The target was p44, a putative bacterial nuclease; the sequence used may be a single domain of it. Its site spanned two helical stretches, a strand and adjoining loops. The binder was a nanobody, numbered sequentially along its chain, as was the target. Every structure and binding outcome here came from prediction, and none from measurement.

Target sequence: MREKVIERKLRELVKAKGGLALKFTSPGTAGVPDRIVFAPDGQVFFVELKAPGKTMTPRQLKTSMVLEGLGHKVRVIDSMEKVKAFVDEICSA

Starting nanobody: EVQLVESGGGLVQAGESLRLSCAASGSISNADYVGWYRQPPGKQREGVAAILRNGGAFYAESVKGRFAISKANAKNTVYLQMNSLRPEDTAVYYCKVKLSNGNYWGQGTQVTVSS

Co-folded model of the target and the binder:
Amino acid sequence: MREKVIERKLRELVKAKGGLALKFTSPGTAGVPDRIVFAPDGQVFFVELKAPGKTMTPRQLKTSMVLEGLGHKVRVIDSMEKVKAFVDEICSA
Amino acid sequence: EVQLVESGGGLVQAGESLRLSCAASGSISNADYVGWYRQPPGKQREGVAAILRNGGAFYAESVKGRFAISKANAKNTVYLQMNSLRPEDTAVYYCKVKLSNGNYWGQGTQVTVSS
């Protein structure tokens, strides 16, 4: 399964449930999560998308630790099952 | 549902060493990462060191070359060897395990480095 398929499904399911998934970039910072997701209830999640079996790189780990140390939520999603579970969790309507 | 208990903190003089341990009540082998954060007095919690499931490691710039992280999966334990300690290393040190469903934190151990 390709990461591109997982990304598309995330975006579509989040939109269908009233949320918004955007590409997240930081031109001066390496290793930021791929997506920022706005849930209908006002919660915000950073999402790192991976092909099945892949882990974060050291740069991605560094950035994840910074975000989580500040109290923000970072999720690693590497399967269609995890996309569906994540969307169901954050979009209860 | 993993409980984490840190130990090994204390009061030391600058230039000395401490070894922190974090015992987990369950398996840590499948964690996305395990690691250490610290919160200096009156400051934000910051990441110190972490080790990925595949063995890749991260160190904060301020501790590179002085601190070494390791884990013993068979003992469900994470270690932080802290050498050449400085007064600015004074903080509460927290163990963390990141699983797919969330983060698990220890209660913290105080490290105080006097000059």

At the start, the binder's Tyr33, Ala50, Leu52 and Phe58 covered a hydrophobic patch formed by target Met56, Leu61 and Met65. Binder Tyr33, Lys96, Lys98 and Asn103 made polar contacts with target Glu68. All substitutions were in the binder.

## Variant 1

With aspartate in place of Asn54 and glycine in place of Asn103, the variant was predicted to perform better against the target than the starting design. In CDR2, Asp54 turned a glancing contact with target Thr55 into a hydrogen bond, a natural pairing of carboxylate and hydroxyl. In CDR3, Gly103 gave up a hydrogen bond to target Glu68, which binder Tyr37 now leaned against. Both substitutions were kept.

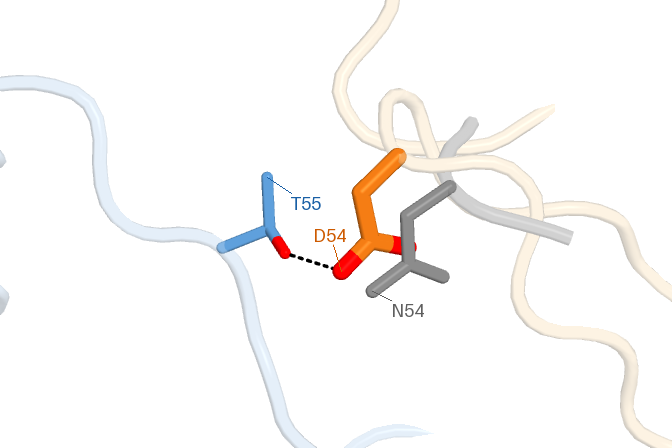
Aspartate in place of Asn54 beside target Thr55, with the old side chain gray, the new one orange and the target blue. Only one of the repeated predictions is pictured each time, with dashes for its possible hydrogen bonds; the text counts only contacts that most of the models share.

## Variant 2

With isoleucine in place of Leu52 and leucine in place of Phe58, the modelled interface became far weaker. The original CDR2 residues had together covered target Met56, Leu61, Lys62 and Met65. Their replacements were also hydrophobic, but the binder could not be placed reliably, so no contacts explained the loss. Neither was kept.

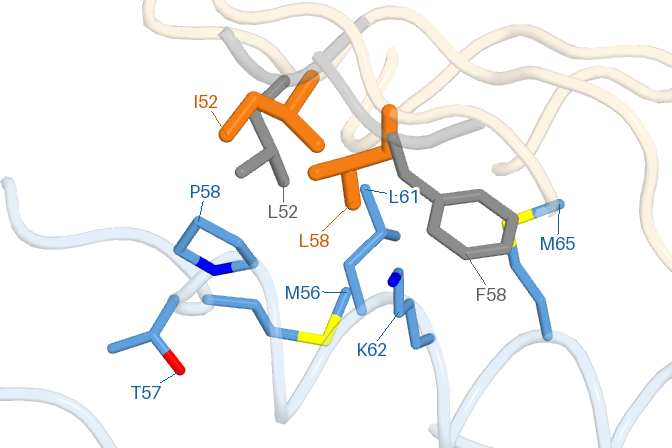
Isoleucine in place of Leu52 and leucine in place of Phe58, near target Met56, Leu61, Lys62 and Met65.

## Variant 3

Given lysine in place of Asp32 and tryptophan in place of Arg53, the variant was expected to bind far less strongly than the best design so far. Asp32, in CDR1, had rested on target Val76, and Arg53 on target Thr55. No dependable complex emerged; reversing a charge near target Lys82 or adding a bulky ring may have been responsible. Both were dropped.

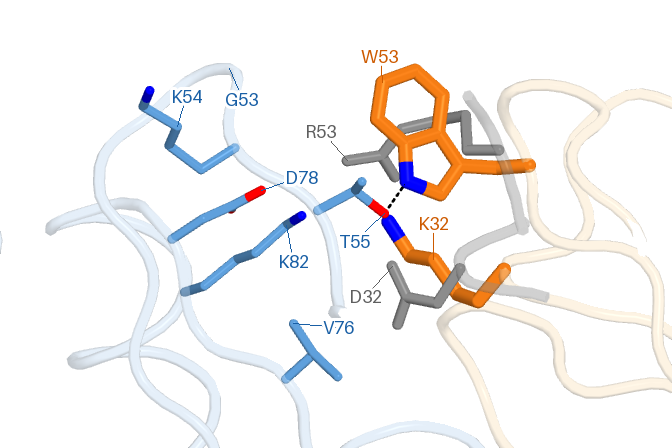
Lysine in place of Asp32 and tryptophan in place of Arg53, near target Thr55, Val76, Asp78 and Lys82.

## Variant 4

Between the best design so far and a variant with asparagine in place of Tyr33 and isoleucine in place of Phe58, the better predicted binder was the former. Two aromatic rings left the target's hydrophobic patch, and Tyr33 had also hydrogen-bonded to target Glu68. The new placement was uncertain, though small, polar asparagine seemed a poor cover for that surface. Neither was kept.

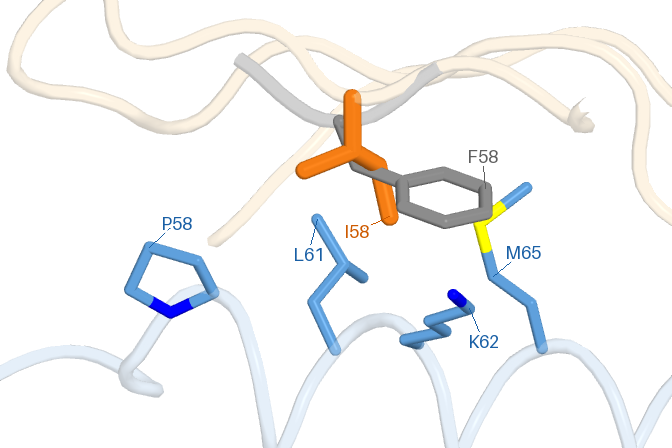
Isoleucine in place of Phe58, near target Pro58, Leu61, Lys62 and Met65.

## Variant 5

With isoleucine in place of Asp54 and threonine in place of Ser100, the variant was predicted to perform far worse than the best design so far. Isoleucine could not reproduce the hydrogen bond to target Thr55, and threonine added a branch where Ser100 had met target Lys82. Without a trustworthy pose, the cause remained open. Both were discarded.

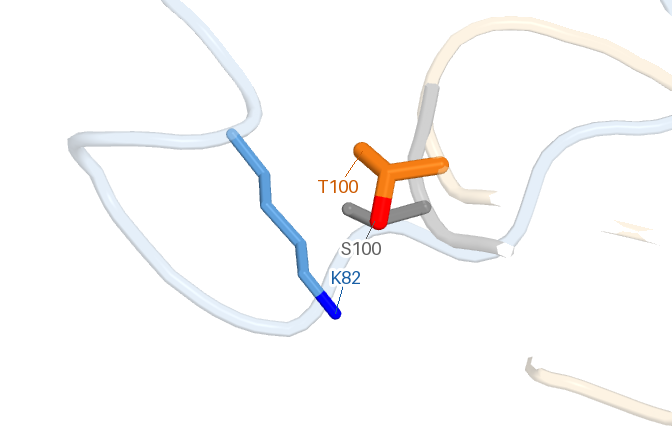
Threonine in place of Ser100, beside target Lys82.

## Variant 6

With leucine in place of Tyr33, valine in place of Leu52, glycine in place of Arg53 and valine in place of Phe58, the computed interface became far weaker. All four shrank side chains that had lain against the target, at Thr55 or the hydrophobic patch. The binder found no convincing position, perhaps because so much surface vanished at once. None was kept.

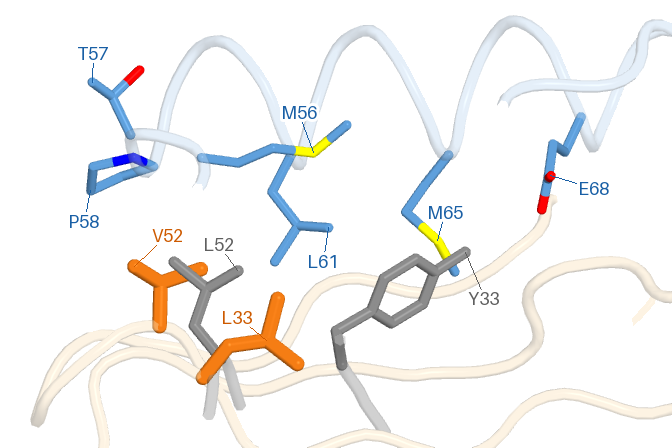
Leucine in place of Tyr33 and valine in place of Leu52, near target Met56, Leu61, Met65 and Glu68.

## Variant 7

Given tyrosine in place of both Asp54 and Lys96, the variant was expected to bind about as strongly as the best design so far. Tyr54 traded the hydrogen bond to target Thr55 for packing, while Tyr96 replaced a salt bridge to target Glu68 with packing and a hydrogen bond. Binder Tyr37 and Arg53 lost their respective contacts with Glu68 and Thr55. The exchanges apparently balanced, and neither was adopted.

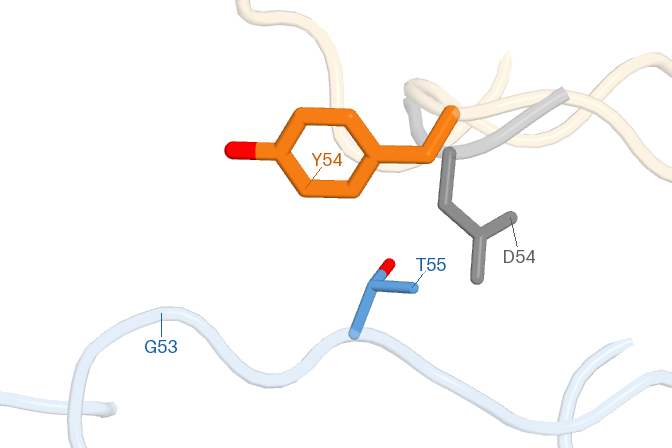
Tyrosine in place of Asp54, near target Gly53 and Thr55.

## Variant 8

Between the best design so far and a variant with serine in place of Lys98 and alanine in place of Gly102, the prediction favored the variant. Lys98 had formed a salt bridge with target Glu68 and a hydrogen bond to the target's Val74 backbone, but sat near positively charged target Arg75. Ser98 merely brushed Val74, and position 102 still only grazed Arg75. Relief of repulsion may have outweighed the lost bonds, which included binder Asp54's to target Thr55. Both were kept.

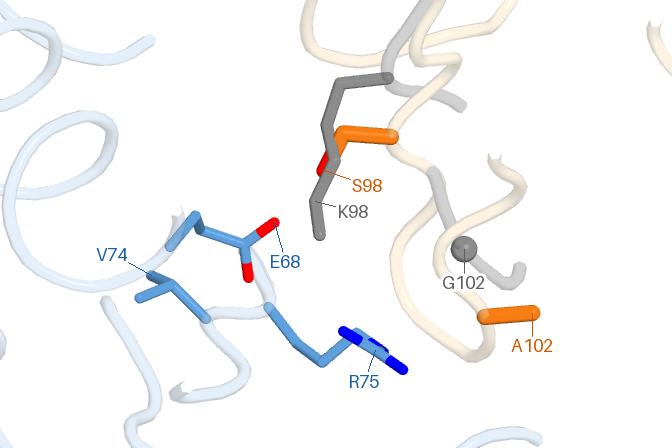
Serine in place of Lys98 and alanine in place of Gly102, near target Glu68, Val74 and Arg75.

## Variant 9

With valine in place of Phe58 and serine in place of Ala102, the variant was predicted to perform worse than the best design so far. Val58 touched target Pro58 and Leu61 but lost Lys62 and Met65, while Ser102 remained peripheral. Binder Lys64 came near target Lys62, and binder Ser100 left target Lys82. These shifts may have outweighed a new backbone hydrogen bond from binder Asn101 to target Arg75. Neither was kept.

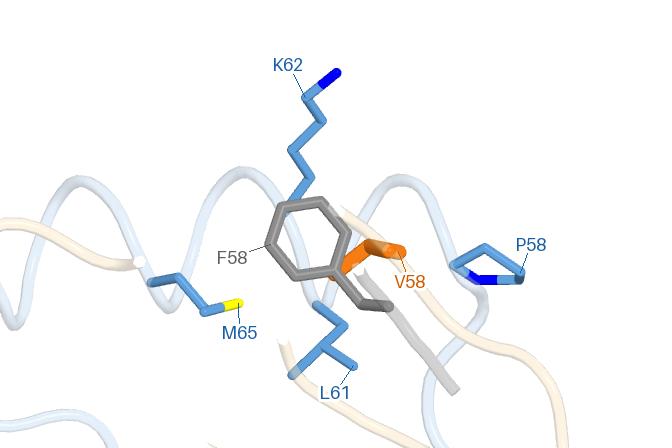
Valine in place of Phe58, near target Pro58, Leu61, Lys62 and Met65.

## Variant 10

With glycine in place of Asp32 and isoleucine in place of Tyr33, the modelled interface became weaker. Gly32 nearly lost touch with target Val76, although Ile33 reached it and retained target Met56 and Leu61. Hydrogen bonds even appeared elsewhere, so the contacts did not explain the result well. A more flexible CDR1 or the missing ring may have mattered. Both were dropped.

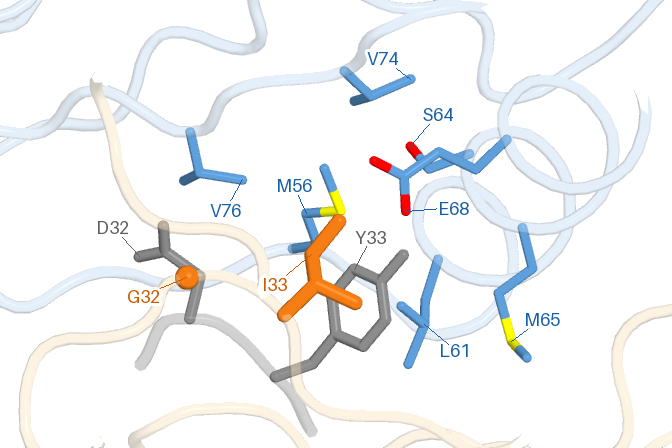
Glycine in place of Asp32 and isoleucine in place of Tyr33, near target Met56, Leu61 and Val76.

## Variant 11

Given alanine in place of Phe58 and valine in place of Asn101, the variant was expected to bind more strongly than the best design so far. Ala58 still met target Leu61 and Lys62, though not Met65, and Val101 offered target Ala85 a nonpolar partner. Binder Tyr33 gained packing against target Glu68 and binder Tyr37 a hydrogen bond to it, suggesting that the nanobody had settled differently. Both were carried forward.

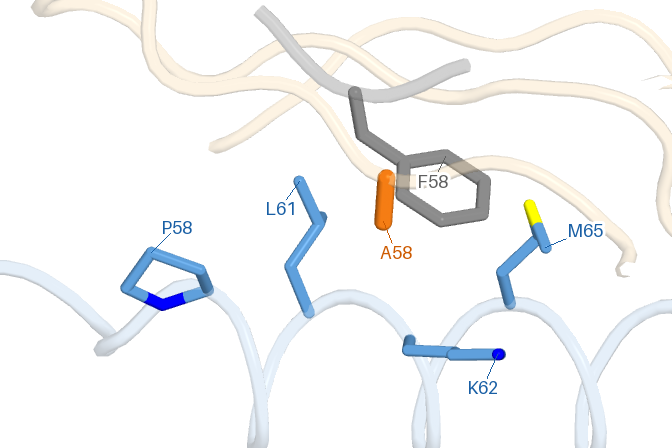
Alanine in place of Phe58, near target Pro58, Leu61, Lys62 and Met65.

## Variant 12

Between the best design so far and a variant with tyrosine in place of Asp32 and tryptophan in place of Val101, the former was the better predicted binder. Tyr32 kept target Val76 and hydrogen-bonded to target Asp78 and Lys82, removing a repulsion with the first but sacrificing a salt bridge with the second. Trp101 reached only target Ala85, as valine had. The added bulk may have fitted poorly, and neither was kept.

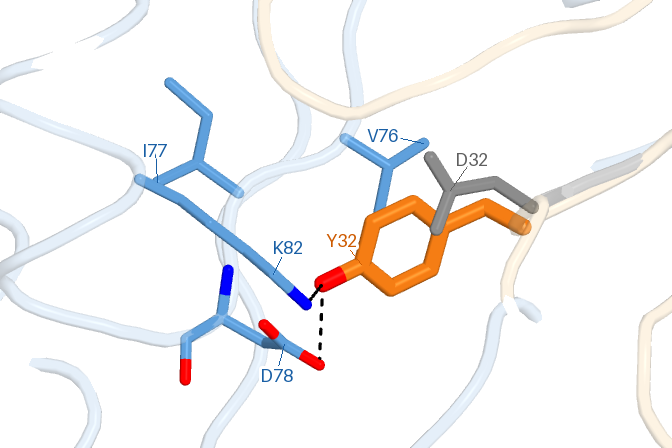
Tyrosine in place of Asp32, near target Val76, Asp78 and Lys82.

## Variant 13

With aspartate in place of Asn30, threonine in place of Ala57 and phenylalanine in place of Leu99, the variant was predicted to perform better than the best design so far. Asp30 made no lasting contact, Thr57 skimmed target Pro58 and Leu61, and Phe99 skimmed target Arg75. The benefit was perhaps indirect: binder Val101 reached target Phe86, and binder Asp32 no longer sat close to target Asp78. All three were kept.

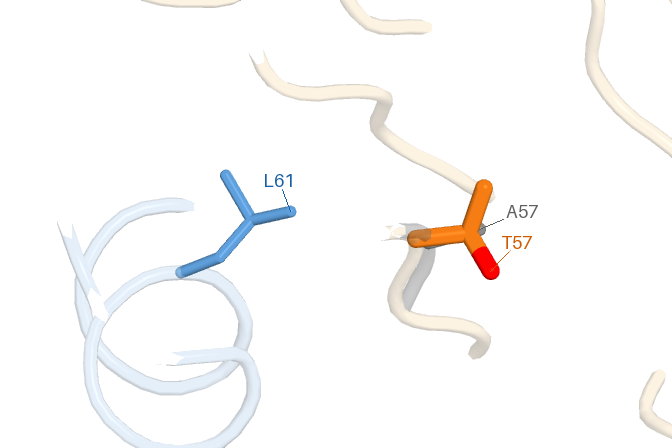
Threonine in place of Ala57, beside target Leu61.

## Variant 14

With glutamine in place of Arg53, arginine in place of Lys96, tryptophan in place of Ser100 and aspartate in place of Ala102, the computed interface became far weaker. Gln53 lost target Thr55, Arg96 preserved the salt bridge to target Glu68, and Asp102 only grazed target Arg75. Trp100 spread over target Lys82 and Ala85, while binder Val101 lost Ala85, possibly crowded out. None was kept.

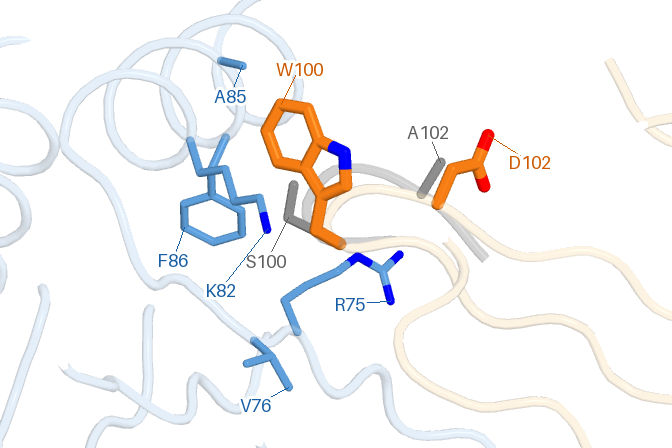
Tryptophan in place of Ser100 and aspartate in place of Ala102, near target Arg75, Lys82 and Ala85.

## Variant 15

Given asparagine in place of Gly56 and isoleucine in place of Ser100, the variant was expected to bind far less strongly than the best design so far. Position 56 remained marginal to target Leu61. Ile100 touched target Arg75, Ile77, Lys82 and Phe86, but binder Val101 lost Phe86. Despite its wider reach, isoleucine may have displaced CDR3, or CDR2 may have needed its glycine. Both were discarded.

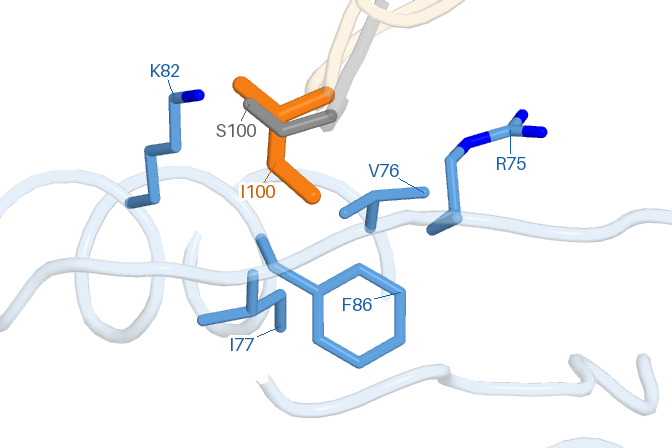
Isoleucine in place of Ser100, near target Arg75, Ile77, Lys82 and Phe86.

## Variant 16

Between the best design so far and a variant with tryptophan in place of Phe99, leucine in place of Val101 and serine in place of Gly103, the prediction favored the former. Leu101 retained target Ala85 and Phe86 and added a backbone hydrogen bond to target Arg75. Trp99 still only brushed Arg75, and Ser103 drifted away from it. These contacts did not account for the decline. None was kept.

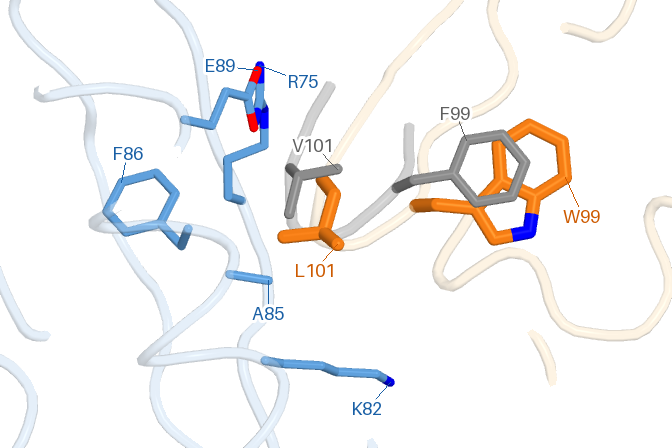
Tryptophan in place of Phe99 and leucine in place of Val101, near target Arg75, Ala85 and Phe86.

## Variant 17

With asparagine in place of Tyr33 and glutamine in place of Gly103, the variant was predicted to perform worse than the best design so far. Tyr33 had spanned target Met56, Leu61 and Glu68, hydrogen-bonding to the last, whereas Asn33 reached only Leu61. Gln103 settled against target Arg75, apparently too little to make up for the ring. Both were dropped.

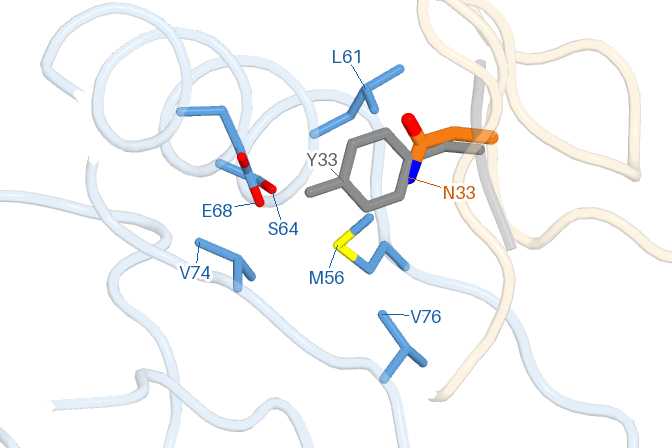
Asparagine in place of Tyr33, near target Met56, Leu61 and Glu68.

## Variant 18

With threonine in place of Ser98, alanine in place of Phe99, and aspartate in place of both Ser100 and Gly103, the modelled interface became weaker. Thr98 stayed marginal, Ala99 lost its light contact with target Arg75, and Asp100 left target Lys82. Asp103 formed a salt bridge with Arg75 but lay near target Glu68, whose like charge may have offset the gain. None was kept.

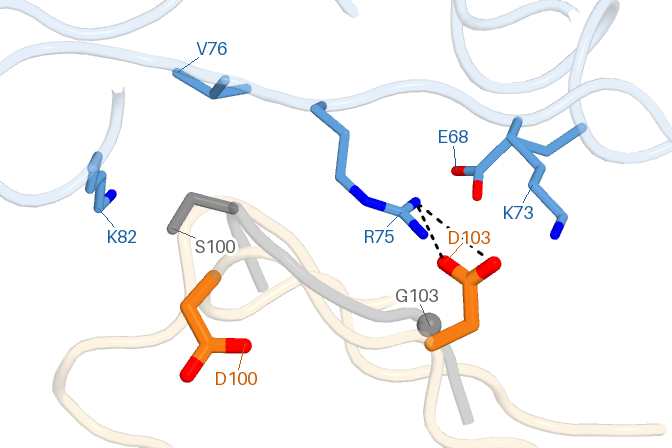
Aspartate in place of Ser100 and Gly103, near target Glu68, Arg75 and Lys82.

## Variant 19

Given serine in place of Asp32, phenylalanine in place of Tyr33, valine in place of Leu52 and asparagine in place of Lys96, the variant was expected to bind more strongly than the best design so far. Phe33 lost the hydrogen bond to target Glu68 but extended its packing to target Val74 and Val76. Ser32 stayed on Val76, and Val52 added target Thr55 to Met56 and Leu61. Asn96 gave up both a salt bridge to Glu68 and a repulsion with target Arg75. Broader nonpolar contact plausibly helped, though no substitution was isolated. All four were kept.

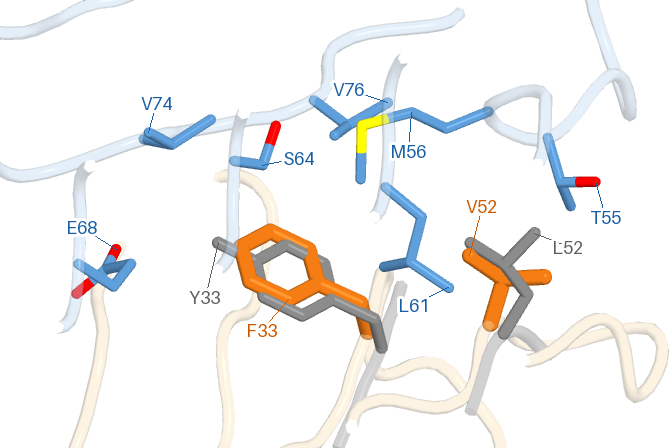
Phenylalanine in place of Tyr33 and valine in place of Leu52, near target Thr55, Met56, Leu61, Glu68, Val74 and Val76.

## What the predictions favored

Variant 19 was the best overall, with a confidently modelled interface and far better predicted binding than the start.

Final nanobody: EVQLVESGGGLVQAGESLRLSCAASGSISDASFVGWYRQPPGKQREGVAAIVRDGGTAYAESVKGRFAISKANAKNTVYLQMNSLRPEDTAVYYCNVSFSVAGYWGQGTQVTVSS

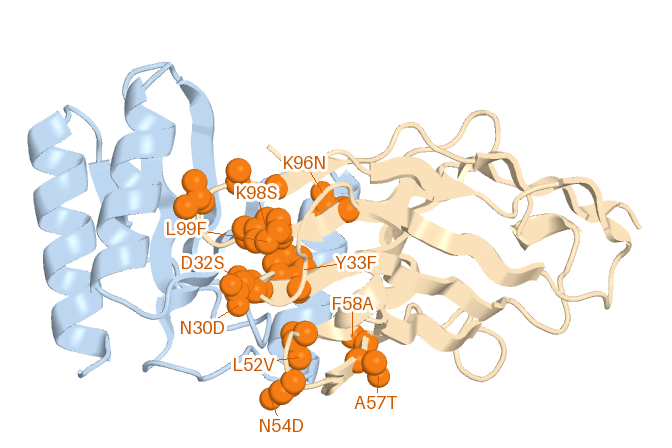
The final complex, with the target pale blue, the binder pale orange and side chains that differ from the start as orange spheres.

Substitutions always came in groups, so these preferences were inferences. The predictions favored nonpolar cover for target Met56, Leu61, Met65, Val74 and Val76, led by an aromatic ring at binder position 33 and supported by Tyr37, Ala50 and Val52. Alanine sufficed at position 58, and binder Val101 suited target Ala85 and Phe86.

Around that core, the favored design set Asp54 against target Thr55, with salt bridges from Arg53 to target Asp78 and from framework Glu61 to target Lys62. Small, neutral residues at binder positions 96, 98 and 103 suited the opposing charges of target Glu68 and Arg75, where a charged side chain attracted by one risked repulsion from the other.

The changes to avoid were removing the ring at position 33, replacing Arg53 or Ser100, and enlarging Val101 or Gly103: every variant that included one of them was predicted to bind less well, even when it gained contacts.